Nanobody design against a Paenibacillus HEAT repeat protein

This site on a HEAT repeat domain-containing protein from Paenibacillus poses a problem of mixed chemistry. Its helices and loops set acidic and polar side chains, which need partners when buried, beside hydrocarbon and aromatic ones. Nothing here is measured: the structures and outcomes are all computed predictions.

Target sequence: MNIMRLEEVIESGDLKVAIRIIEDVGEKLDHTFTPILLSYLATTDSALLRNVIAITLADLGDSEAVLPLIDLLRSPKTKGNRGTLLYALEFFDVSTHVVVLVDLLDDTFEASRQSYQLISTVQDKISEAQKELCRQMIRRKLGDHKNKYKRDFLLESLELFT

Starting nanobody: QVQLVESGGGLVQAGGSLRLSCAASGYLSRFRPMGWFRQAPGKEREGVAAMYSASTYTLYADSVKGRFTISRDKGKNTVYLQMDSLKPEDTATYYCAASPVGFDDGDAYHWGQGTQVTVSS

Numbering is sequential along each chain, with no antibody scheme. Every swap is in the binder, and the baseline is the best design so far.

Trial 1 makes p.Tyr109Leu in CDR3, where tyrosine lies against target Ile19, Glu23 and Leu48. The swap leaves the predicted hold tighter than the starting design's and enters the baseline. Leucine trades target Glu23 for Val52, so its partners are all hydrocarbon, which probably suits it.

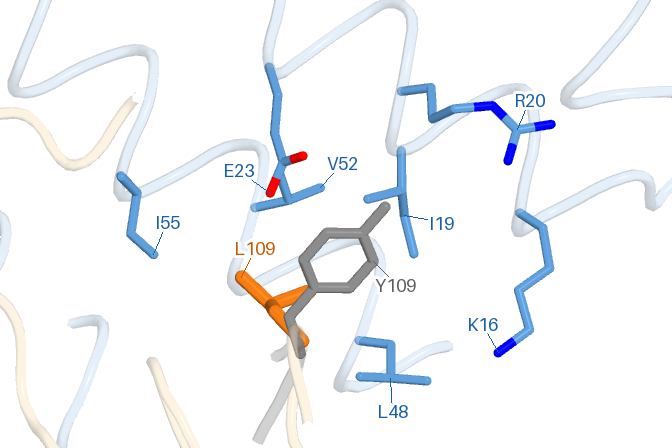
p.Tyr109Leu near target Ile19, Glu23, Leu48 and Val52, with the old side chain gray, the new orange and target residues blue. Throughout, dashed lines are the polar contacts of just the one model drawn; the text counts only contacts that most of the models share.

Trial 2 combines p.Arg30Ser, p.Val101Ile and p.His110Arg. In the baseline, CDR1's Arg30 has no steady partner, Val101 grazes target Leu48, Asn51, Gly80 and Asn81, and His110 hydrogen-bonds to target Glu23. Predicted binding shows a gain, and all three are kept. Ser30 stays free, the Ile101 backbone bonds to target Thr84, and Arg110 forms a salt bridge with Glu23. Charge pairing may help, but the swaps share the credit.

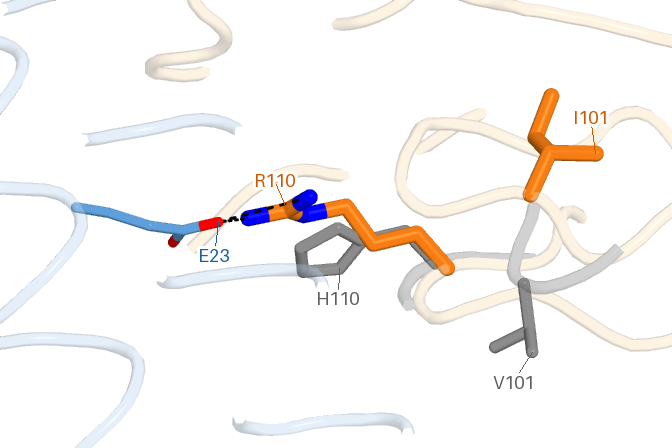
p.Val101Ile and p.His110Arg with target Glu23, the old binder overlaid on the new pose.

Trial 3 makes p.Asp107Leu at a CDR3 position with no steady target contact. The prediction flags a possible affinity gain, and the swap is kept. Leucine finds no partner either, so contacts do not explain the result.

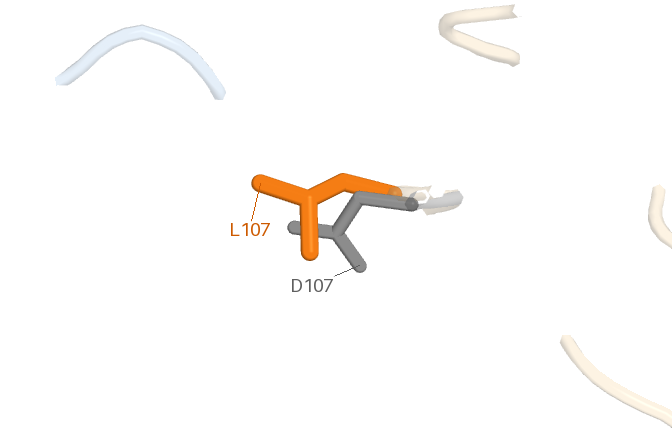
p.Asp107Leu, with no target residue close enough to draw.

Trial 4 joins p.Arg32Tyr, p.Tyr57Phe and p.Asp104Arg. Arg32 touches target Ile55 and pairs with Asp59, CDR2's Tyr57 rests on target Gln117, and Asp104 hydrogen-bonds to target Thr108 and Glu110. Once these are made, the modelled interaction is severely undermined. The pose shifts: Tyr32 bonds to target Glu23, Phe57 meets target Arg113 and Gln114, and Arg104 bonds only to the target's Gly80 backbone. Losing the salt bridge and the aspartate's bonds could both contribute.

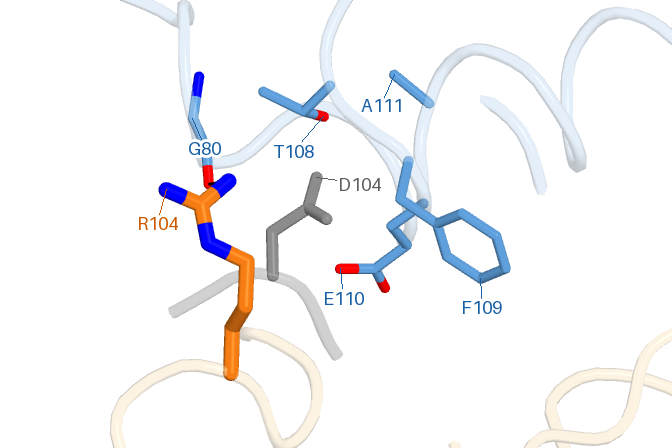
p.Asp104Arg with target Gly80, Thr108, Phe109 and Glu110.

Trial 5 makes p.Gly102Tyr in CDR3, where glycine just brushes target Glu110. The predicted hold becomes far looser. Tyrosine reaches target Ala47, Leu48, Asn51 and Asn81, but binder Asp104 loses a backbone bond to Glu110. Despite its new contacts, the ring probably disturbs a loop arrangement that glycine allows.

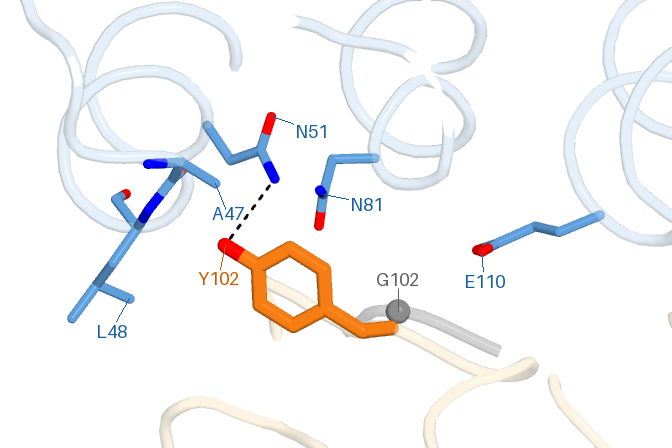
p.Gly102Tyr with target Ala47, Leu48, Asn51, Asn81 and Glu110.

Trial 6 restores two starting residues with p.Ser30Arg and p.Arg110His. Ser30 has no steady partner, while Arg110 pairs with target Glu23. Computed binding shows a loss relative to the baseline. Arg30 remains free and His110 makes a hydrogen bond in place of the salt bridge. This suggests a benefit from positive charge at 110, though position 30 changes too.

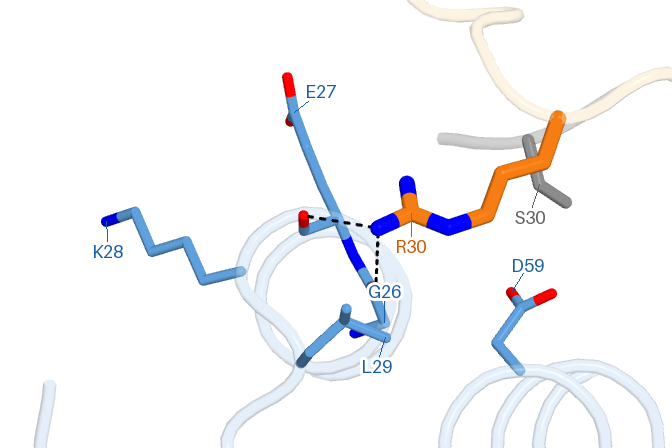
p.Ser30Arg near target Glu27, Lys28 and Asp59.

Trial 7 makes p.Ile101Tyr, where isoleucine now only skims target Thr84 and Glu110. The prediction flags a large possible affinity loss. Tyrosine presses on target Asn51 and Val52 and bonds through its backbone to Thr84, but the pose moves. Binder Phe103 leaves target Phe109, and binder Leu109 leaves target Leu48. The ring seems too bulky to fit without displacing its neighbours.

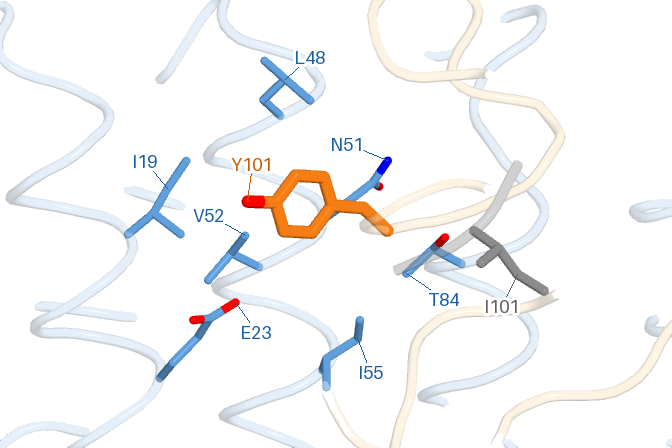
p.Ile101Tyr with target Leu48, Asn51, Val52 and Thr84.

Trial 8 combines p.Tyr27Arg, p.Pro33Leu and p.Arg110Leu. In CDR1, Tyr27 rests on target Glu27 and Pro33 on target Tyr87, while Arg110 pairs with target Glu23. With these swaps, the predicted interaction is greatly weakened. No reliable pose emerges, so there are no new contacts to interpret, and no single swap can be blamed.

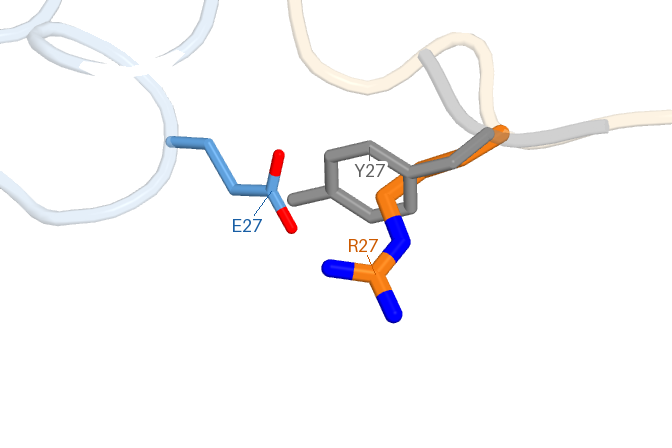
p.Tyr27Arg with target Glu27, the variant overlaid on the earlier design's pose.

Trial 9 pairs p.Tyr27Trp with p.Tyr57Pro, replacing tyrosines that lie against target Glu27 and Gln117, respectively. The modelled hold is looser than the baseline's. Trp27 hardly reaches Glu27 and Pro57 has no steady partner, so lost contact at either position may be responsible.

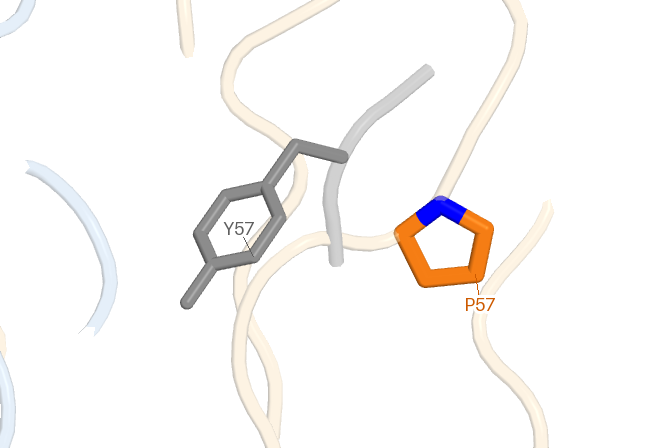
p.Tyr57Pro, the old binder overlaid on the new pose, with no target residue close enough to draw.

Trial 10 makes p.Ile101Pro, again replacing the light contact with target Thr84 and Glu110. Predicted binding shows a large loss. The new proline has no steady partner, and neighbouring Pro100 moves from target Asn51 and Val52 to Thr84. Proline lacks a backbone NH and restricts the chain, so two in a row may misshape CDR3.

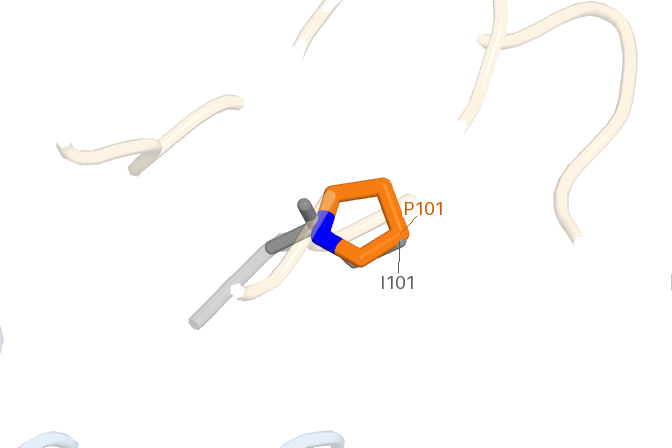
p.Ile101Pro, with no target residue near enough to show.

Trial 11 makes p.Pro33Ala alone, at the contact with target Tyr87. The prediction flags a steep possible drop in affinity, and no dependable pose is found. Proline probably both lays its ring against the aromatic side chain and stiffens CDR1, which alanine cannot reproduce.

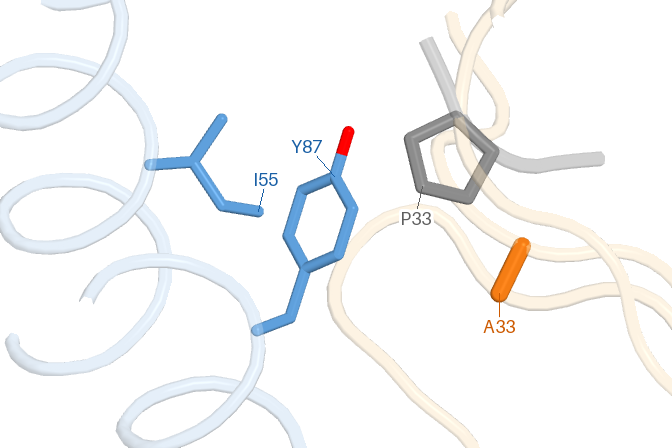
p.Pro33Ala with target Ile55 and Tyr87.

Trial 12 makes p.Phe103Gln in CDR3. Phenylalanine lies against target Phe109 and Glu110, with a backbone bond to the latter. Once the swap is made, the computed interaction is badly undermined. Glutamine keeps both Glu110 contacts but loses Phe109, suggesting that the backbone bond is not enough without a nonpolar ring.

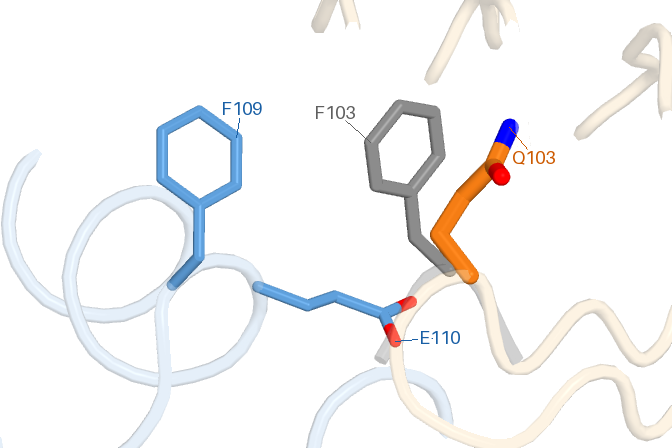
p.Phe103Gln with target Phe109 and Glu110.

Trial 13 pairs p.Tyr57Asn with p.Pro100Ser. Tyr57 rests on target Gln117, and Pro100 on target Asn51 and Val52. The predicted hold is tighter, and both swaps enter the baseline. Asn57 keeps Gln117 and hydrogen-bonds to target Glu90, Ser100 bonds to target Thr84, and binder Leu109 regains target Val52, lost in trial 2. Small polar groups seem to suit these polar partners, though neither swap is tested alone.

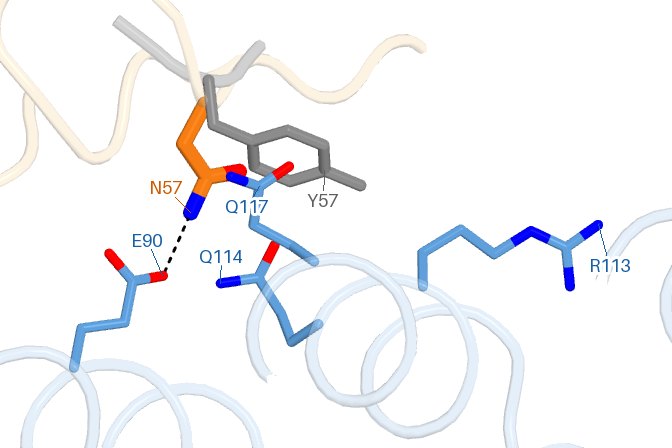
p.Tyr57Asn with target Glu90, Arg113, Gln114 and Gln117.

Trial 14 pairs p.Arg32His with p.Arg110Lys. Arg32 touches target Ile55 and forms a salt bridge with Asp59, and Arg110 forms one with target Glu23. Modelled binding shows a gain, and both are kept. His32 lies against Ile55 and Asp59 and hydrogen-bonds to the aspartate, while Lys110 preserves the Glu23 bridge. A compact polar ring may fit well at 32, but the two effects cannot be separated.

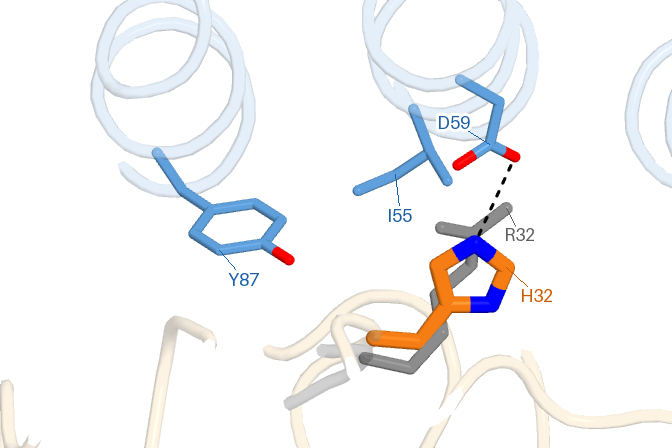
p.Arg32His with target Ile55, Asp59 and Tyr87.

Trial 15 combines p.Tyr27Phe, p.Phe103Tyr and p.Asp105Ser. Tyr27 touches target Glu27, Phe103 engages target Glu110, and Asp105 hydrogen-bonds to target Asn81. The prediction flags a large possible affinity loss. The pose shifts, none of the new residues holds a steady contact, and framework Asp62 leaves target Tyr149. These modest chemical changes seem to dislodge the binder, though the cause is unresolved.

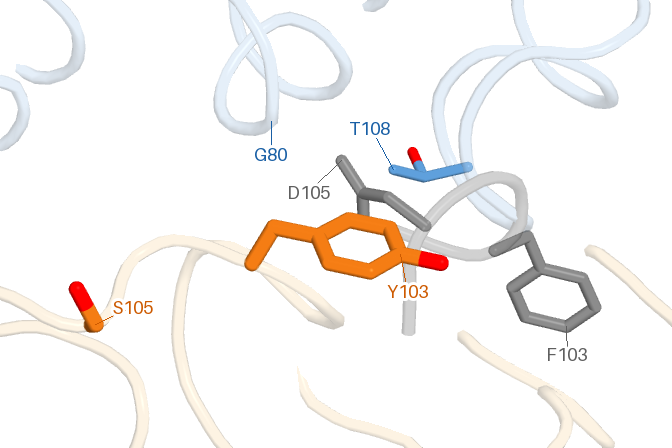
p.Phe103Tyr and p.Asp105Ser with target Gly80 and Thr108, the old binder overlaid on the new pose.

Trial 16 makes p.Ser100Leu, where serine hydrogen-bonds to target Thr84. With leucine, the predicted interaction is greatly weakened. It merely grazes Thr84, and although binder Ile101 gains target Leu48 and Asn51, contacts with target Asp59, Gly80 and Tyr149 are lost elsewhere. Since the compact proline is tolerated here, bulk may matter as well as the missing hydroxyl.

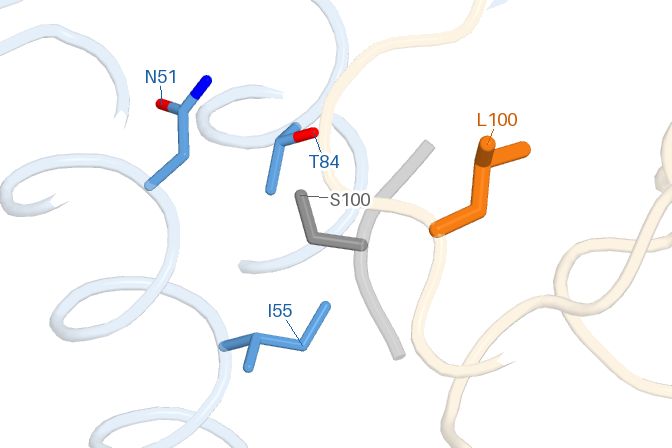
p.Ser100Leu with target Asn51, Ile55 and Thr84.

Trial 17 joins p.His32Tyr, p.Pro33Ala and p.Asp105Val. His32 engages target Ile55 and Asp59, Pro33 target Tyr87, and Asp105 target Asn81. The computed hold becomes far looser. In a shifted pose, Tyr32 and Ala33 lack steady partners, Val105 meets target Ala47 and Leu48, and binder Phe31 leaves target Tyr87 and Phe91. Given trial 11, Ala33 could be enough to explain the loss.

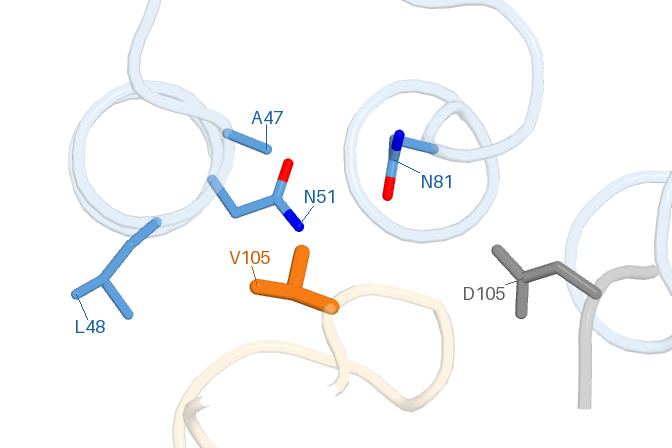
p.Asp105Val with target Ala47, Leu48, Asn51 and Asn81, the old binder overlaid on the new pose.

The overall best comes from trial 14, with a confidently modelled interface and predicted binding far better than the start's. It carries p.Arg30Ser, p.Arg32His, p.Tyr57Asn, p.Pro100Ser, p.Val101Ile, p.Asp107Leu, p.Tyr109Leu and p.His110Lys.

Final nanobody: QVQLVESGGGLVQAGGSLRLSCAASGYLSSFHPMGWFRQAPGKEREGVAAMYSASTNTLYADSVKGRFTISRDKGKNTVYLQMDSLKPEDTATYYCAASSIGFDDGLALKWGQGTQVTVSS

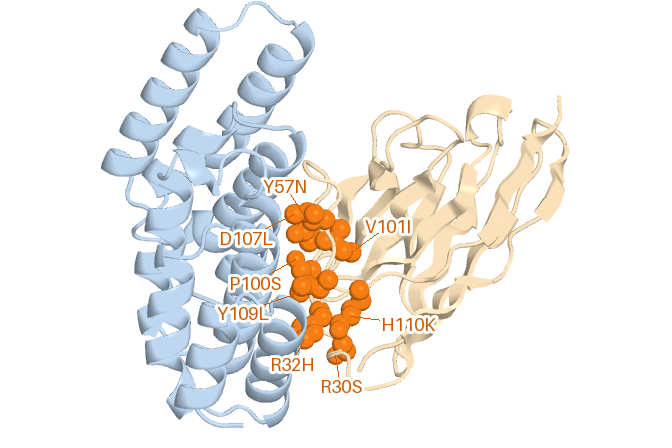
The final complex, target pale blue and binder pale orange, with side chains that differ from the start as orange spheres.

For this target, the predictions favor binder Pro33 against target Tyr87, Phe103 beside target Phe109 and Glu110, and Leu109 on the hydrocarbon patch around target Ile19 and Val52. Gly102 and a medium aliphatic residue at 101 appear to preserve the fit of CDR3. Leu107 is favored for reasons the contacts do not reveal.

The polar preferences rest mostly on combined swaps and are less certain. They are a positive binder residue at 110 for target Glu23, His32 for target Asp59, Asn57 for target Glu90 and Gln114, and Ser100 for target Thr84. Binder Asp104 and Asp105 supply hydrogen bonds to target Thr108, Glu110 and Asn81, even though Asp104 sits near a like charge. The predictions disfavor replacing Pro33, putting glutamine at 103 or proline at 101, and adding bulk at 100 to 102, even where a larger side chain makes new contacts.